# Designing a minibinder against the phosphohistidine phosphatase SixA

The target is SixA, a phosphohistidine phosphatase from Verrucomicrobiota. The site lies in its C-terminal region, where exposed strand edges run beside a loop and a mixture of hydrophobic and polar side chains.

Target sequence: MHLYLIRHAHALDGDDDVVRPLSPKGRKQIRAVGKWLRDTGAFEAVEIWHSPLRRAEETAKFLARRLKSKARLTDVGGLRPDDAADSIYKKLHQLRHPVALVGHEPHLSALASLLVAGESVPARFVFKKCSVLRLDRIDGVWAVRWQISPELV

Starting minibinder, 70 residues: MEKYKIRAKEVETKKGNYTVYSAFDKEGKVFFILAVKTPEGKFKLLPVALANPKSLRFTVDDEVFELSKE

Predicted starting complex, target first:
Amino acid sequence: MHLYLIRHAHALDGDDDVVRPLSPKGRKQIRAVGKWLRDTGAFEAVEIWHSPLRRAEETAKFLARRLKSKARLTDVGGLRPDDAADSIYKKLHQLRHPVALVGHEPHLSALASLLVAGESVPARFVFKKCSVLRLDRIDGVWAVRWQISPELV
Amino acid sequence: MEKYKIRAKEVETKKGNYTVYSAFDKEGKVFFILAVKTPEGKFKLLPVALANPKSLRFTVDDEVFELSKE
């Protein structure tokens, strides 16, 4: 099984955190990452789960559009910045198809650490905005396949 | 400028001998996998950004590897 952990792209400041939209910088980040993923064929997710926060939803939508992906976009509980990693961890255990998650720190680093190292603390991964970490489940264990970020592509 | 040390660790598999190149800061708190040399001599780059890892599980050619600070 293939899993893609994606931190939302750069967002505008605003008084209401829930509705902060992506910035022009964030849209540029998505174009760079989306081009790399499309050119390499490396993005195979059939579902994209995203947090309900606007910046995550917009990242999922704009990335899917850039990739011409047919992936189903779903607002999934458990992807907010301060949610416990255990919720998503449990949902992933039963999945058999490739999925991408668009979320936030510190949740993504806690989840990635839980999957790969068996503990969510300390956080073991660094997620820059609009970065993508690919994990593969092989013979019941999660392993890192690659990581990219906008400045690398 | 920072004092990163590069280490090479050989790992025997059924597909042959892989060499894993990694970098650590002077205190061992930052850990990067720089490259993996396959048995055929090909280099694959794995620029994963880590903080304070005890170990890292990763995959190349559907083989699973585990790298530790020690």

All structures and outcomes described here are computed by structure prediction rather than measured.

The starting binder meets the target mainly through its fifth and sixth strands. The fifth forms backbone hydrogen bonds with target Val126 and Gln147, and the sixth with target Val144. Each variant is made from, and compared with, the best design so far, called the working design. Residues numbered above 70 always belong to the target.

## The paired strands and their neighbors

R57K, on the binder's sixth strand, pushes predicted binding downward. Arg57 hydrogen-bonds to the backbone of target Val116 and Trp142, packs against Val116, Val141 and Ala143, and pairs its own backbone with Val144. The lysine variant cannot be placed reliably on the target. Since lysine keeps the positive charge, the loss suggests that the reach and hydrogen-bonding geometry of arginine's guanidinium group matter.

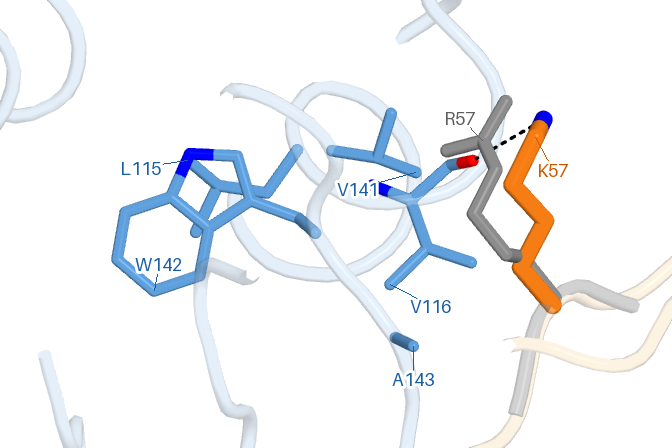
R57K near target Val116, Val141, Trp142 and Ala143, with the old side chain gray, the new one orange and target residues blue. Throughout, dashed lines are the polar contacts of just the one model drawn; only those that persist from model to model count as bonds in the text.

Under A49S, on the fifth strand, predicted binding is preserved. Binder Ala49 makes the backbone hydrogen bonds to target Val126 and Gln147 and also rests against Val126. Serine keeps the bonds but gives up the packing, which therefore appears dispensable.

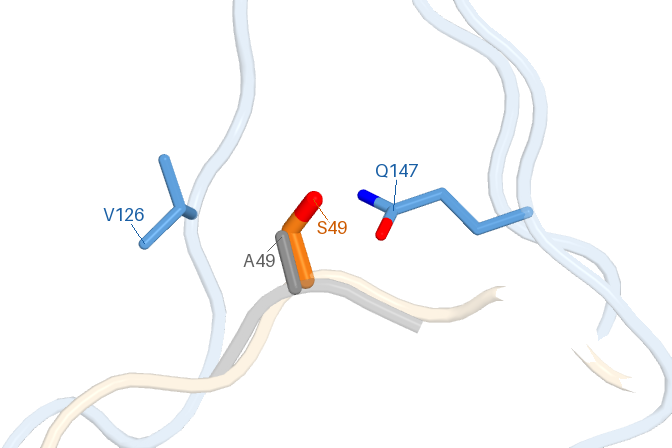
A49S beside target Val126 and Gln147.

Variant A49T gives parity in predicted affinity. Threonine retains both the backbone bonds and the packing against target Val126. Its branched shape generally suits strands, but it finds no new partner here.

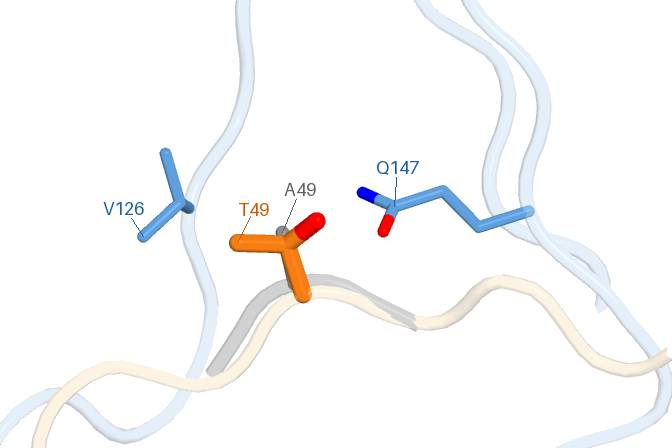
A49T with target Val126 and Gln147.

The computed effect of A49L on binding is neutral. The larger leucine reproduces alanine's contacts. Position 49 thus seems to contribute through its main chain, and the working design keeps alanine.

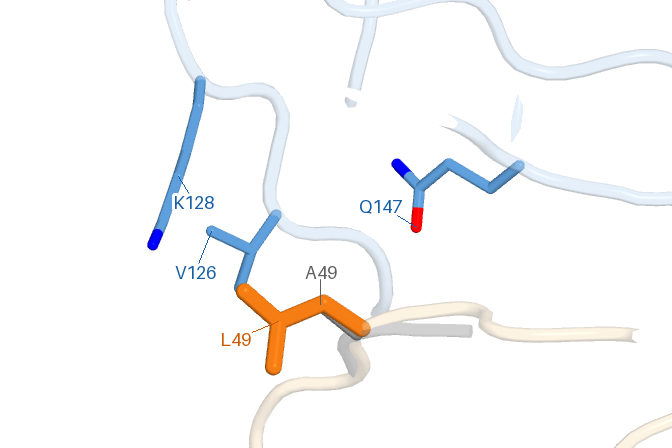
A49L alongside target Val126, Lys128 and Gln147.

P47K, near the start of the fifth strand, leaves predicted binding essentially where it was. Lysine, like the binder's proline, only grazes target Gln147. Neighboring binder Leu46 gains a backbone hydrogen bond with Gln147, perhaps because removing proline frees the chain. That bond brings no evident benefit, and the edit is set aside.

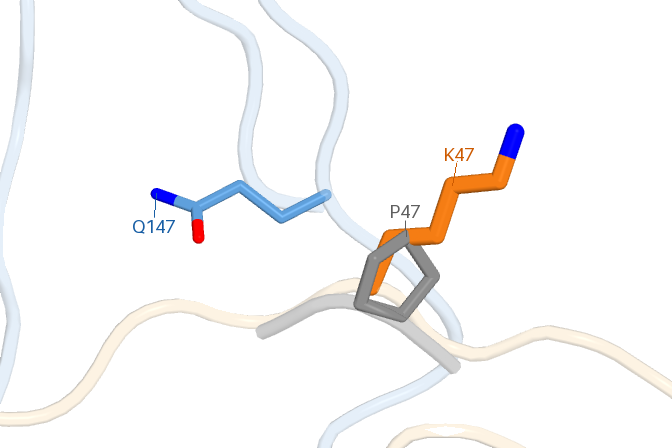
P47K next to target Gln147.

With L56I, on the sixth strand, modelled binding is maintained. Binder Leu56 packs against target Phe125 and Val144, a hydrophobic patch that isoleucine could plausibly also cover. The variant's placement is uncertain, however, so contacts cannot explain the tie. Leucine stays.

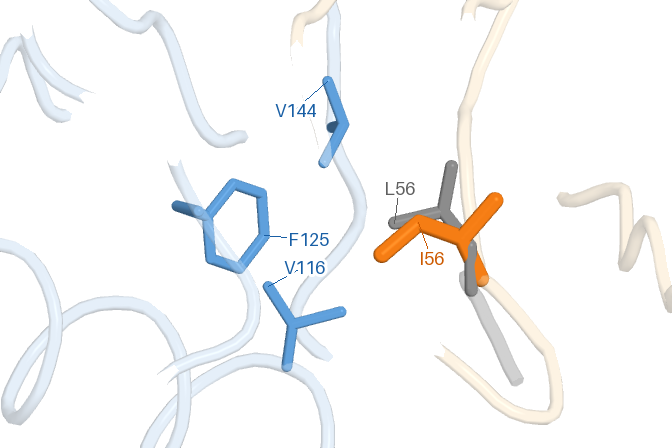
L56I among target Val116, Phe125 and Val144.

## The flanks and center of the interface

Variant L46E+T59I+D62Y loses predicted affinity. In the working design, binder loop residues Leu46 and Asp62 lie lightly against target Arg145 and Ile138, respectively. Binder Thr59, on the sixth strand, packs against Asp136, Ile138, Ala143 and Arg145 and pairs with the Val144 backbone. No dependable arrangement emerges for the variant. Removing a hydroxyl beside the charged Asp136 could be unfavorable, but the loss cannot be assigned to any one edit.

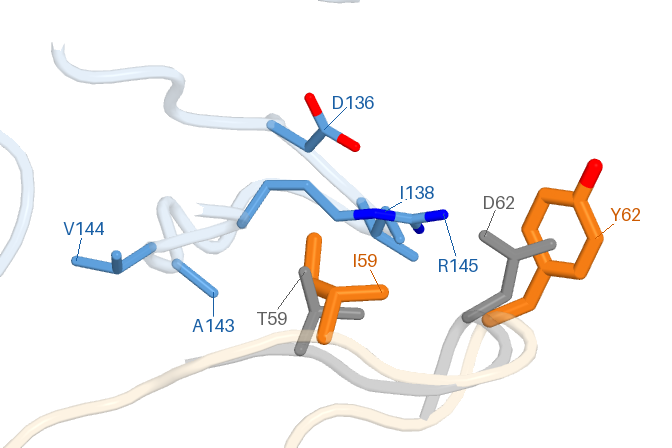
T59I+D62Y near target Asp136, Ile138, Ala143 and Arg145.

The effect of P47M on predicted binding is an improvement. Where proline merely brushes target Gln147, methionine extends to pack against Leu152 in a target helix. Binder Leu46 again gains its backbone bond with Gln147. Because lysine produced that bond without benefit, the hydrophobic contact is the likelier source of the gain. P47M enters the working design.

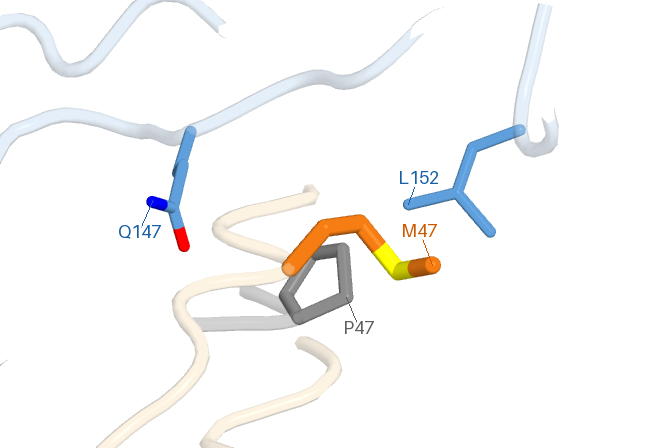
P47M with target Gln147 and Leu152.

L46R+L50W+R57E drives predicted binding sharply downward. Before these edits, binder Leu46 bonds to the Gln147 backbone, Leu50 on the fifth strand packs against target Phe125, and Arg57 bonds to the backbone of Val116 and Trp142. Afterward, the binder has no well-defined position. Glutamate cannot donate arginine's side-chain hydrogen bonds, and tryptophan may crowd Phe125, but the edits' effects are not separable. None is kept.

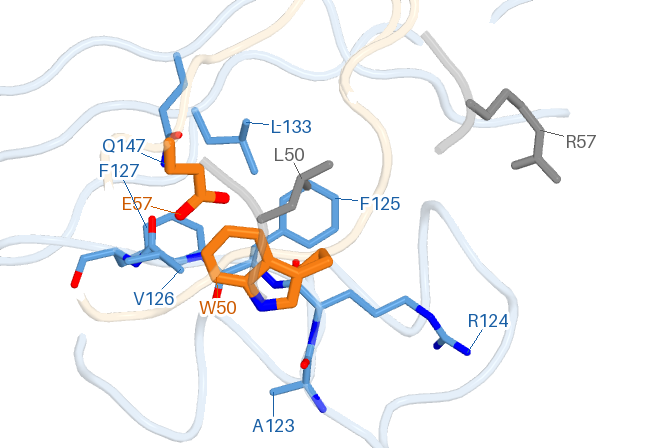
R57E+L50W, laid onto the earlier design's pose, with target Arg124, Phe125, Val126 and Gln147.

Under P53A+L56V+T59S, predicted binding is improved. In the binder loop joining the fifth and sixth strands, Pro53 has no consistent target contact, whereas alanine packs against target Arg124. Val56 is shorter than leucine and only skims Val116, Phe125 and Val144. Ser59 trades threonine's packing for a hydrogen bond to Asp136 while keeping the backbone pairing with Val144.

Elsewhere, binder Val48 now packs against target Trp146, and binder Asn52 against Pro122. A closer fit of the loop and the new polar contact may outweigh the lost packing, although no edit is tested alone. All three are carried forward.

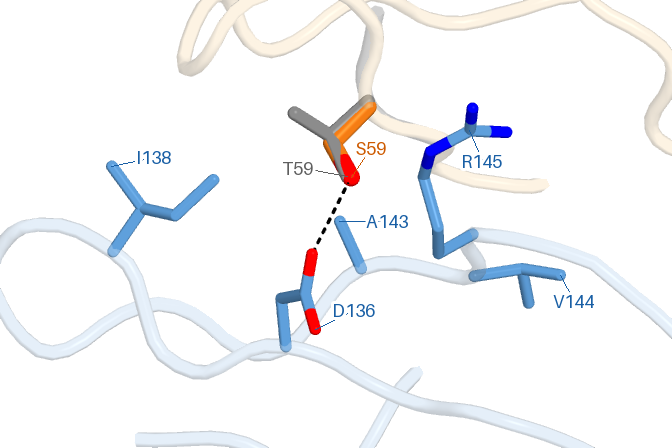
T59S beside target Asp136, Ile138, Val144 and Arg145.

## The surface around target Phe125 and the supporting strands

Variant L50K gives a large loss of predicted affinity. Binder Leu50 lies against the aromatic ring of target Phe125, and with lysine the complex can no longer be modelled with confidence. A charged group is probably costly to bury in this nonpolar spot, particularly near target Arg124. Leucine is retained.

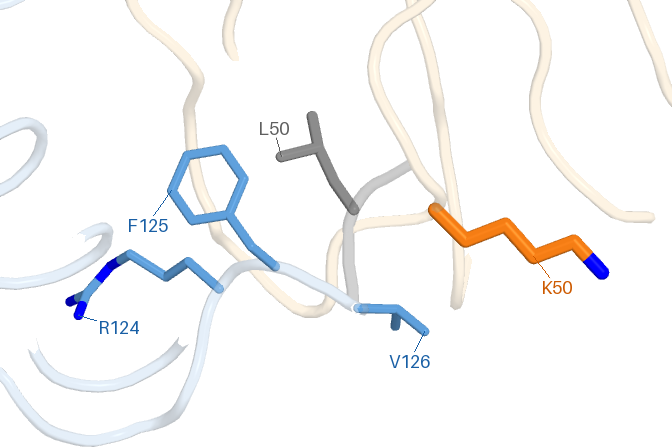
L50K with target Arg124, Phe125 and Val126.

The effect of L45A, on the binder's fourth strand, is predicted to be neutral. Its backbone hydrogen bond to target Arg145 survives, as expected for a contact that needs no side chain. Binder Asn52 also gains a hydrogen bond to the backbone of target Ala123, without evident advantage. The edit is not adopted.

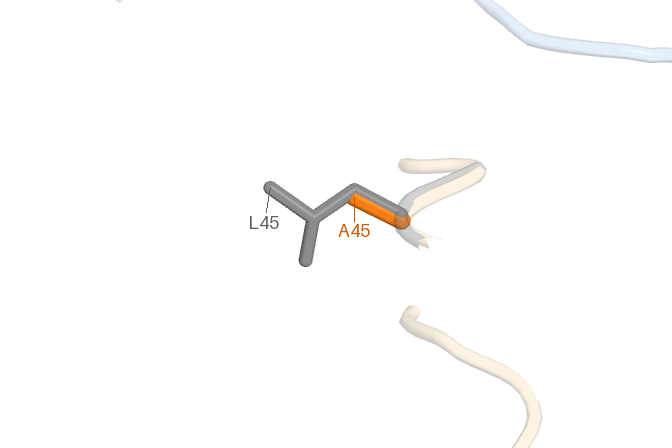
L45A, with no target residue close enough to be drawn.

N52M, in the binder's connecting loop, lowers predicted binding steeply. Asparagine packs against target Pro122, while methionine makes only glancing contact with Pro122 and Ala123. Binder Ser59 also loses its bond to Asp136. The Met47 contact with Leu152, which comes and goes between models, reappears but does not compensate. A short polar side chain probably fits this loop better than a long hydrophobic one, and Asn52 stays.

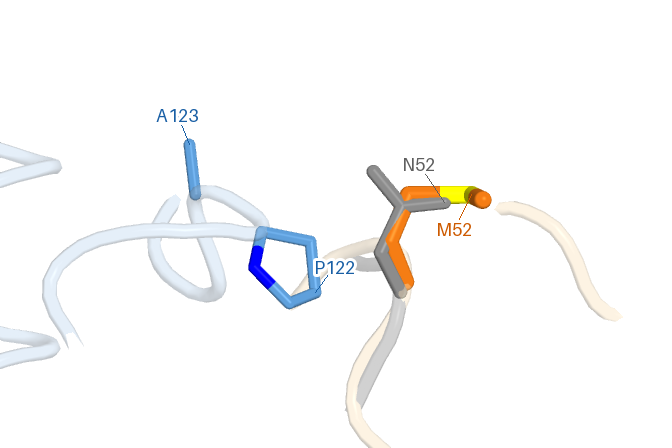
N52M beside target Pro122 and Ala123.

With F31W, on the binder's third strand, predicted binding is enhanced. Neither phenylalanine nor tryptophan touches the target consistently, so the contacts do not explain the result. An indirect effect on the binder's own packing is possible. Trp31 joins the working design.

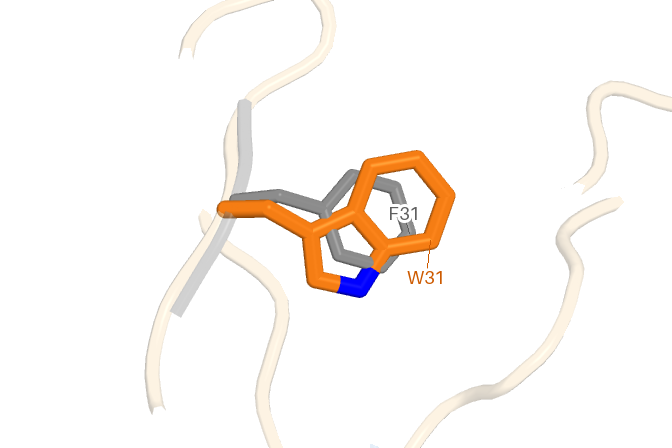
F31W, with no target residue within drawing range.

Variant V56M gains predicted affinity. Binder Val56 sits at the margin of contact with target Val116, Phe125 and Val144, whereas methionine packs against Phe125 and Val144, as the original leucine did. Binder Val48 loses its contact with Trp146. The longer, flexible side chain appears to fill space that valine leaves open, and Met56 is kept.

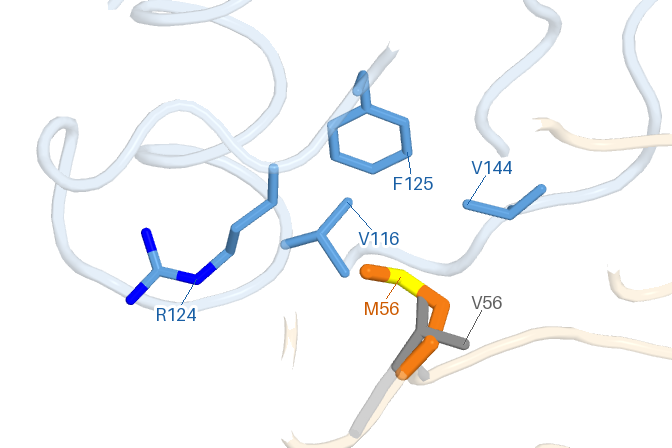
V56M among target Val116, Arg124, Phe125 and Val144.

The computed effect of L50Q on binding is a large reduction. Glutamine abandons leucine's packing against target Phe125 and only brushes Arg124 and Val126. Binder Ala49 also loses its packing against Val126, while Arg57 regains contact with Val116. Since glutamine is uncharged, this result and L50K together suggest that position 50 needs hydrophobic contact with Phe125. The edit is discarded.

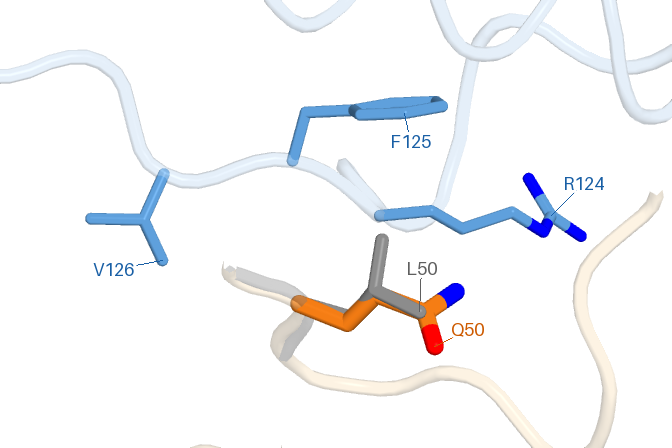
L50Q with target Arg124, Phe125 and Val126.

## The complete interface

The best design overall carries F31W+P47M+P53A+L56M+T59S relative to the start. Its predicted binding is far better than that of the starting design, and its interface is modelled with confidence.

Final sequence: MEKYKIRAKEVETKKGNYTVYSAFDKEGKVWFILAVKTPEGKFKLLMVALANAKSMRFSVDDEVFELSKE

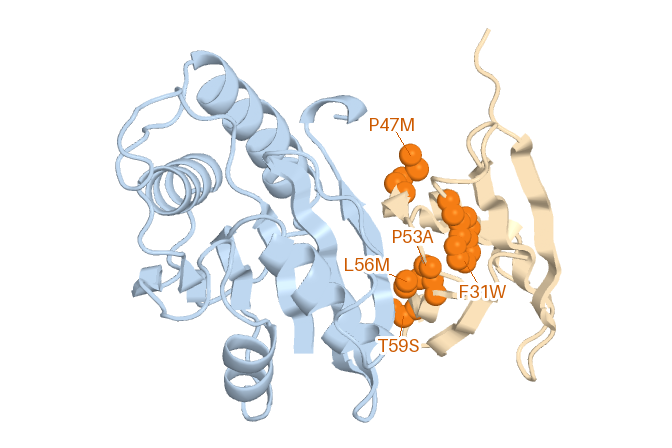
The final complex, with the target pale blue, the binder pale orange and side chains that differ from the start shown as orange spheres.

The predictions favor a binder that pairs its backbone with the target's: positions 46 and 49 with Gln147, 49 with Val126, 51 with Arg124, and 57 and 59 with Val144. Position 49 tolerates small polar and larger aliphatic side chains alike, and position 45 does as well with alanine as with leucine.

Hydrophobic side chains are favored over target Phe125 and Val144, supplied by binder Val48, Leu50, Met56 and Phe58. Position 56 does better with methionine than with valine, and methionine at 47 reaches target Leu152. Arginine at 57 and asparagine at 52 are preferred, and in the final model they hydrogen-bond to the target backbone, at Val116 and Trp142 and at Ala123, respectively.

Ala53 and Ser59 are supported only as part of a combined change, and the serine's bond to target Asp136 is absent from the final model. Trp31 is favored without any steady target contact. The predictions argue against lysine at 57 and, most strongly among single edits, against methionine at 52 and charged or polar side chains at 50.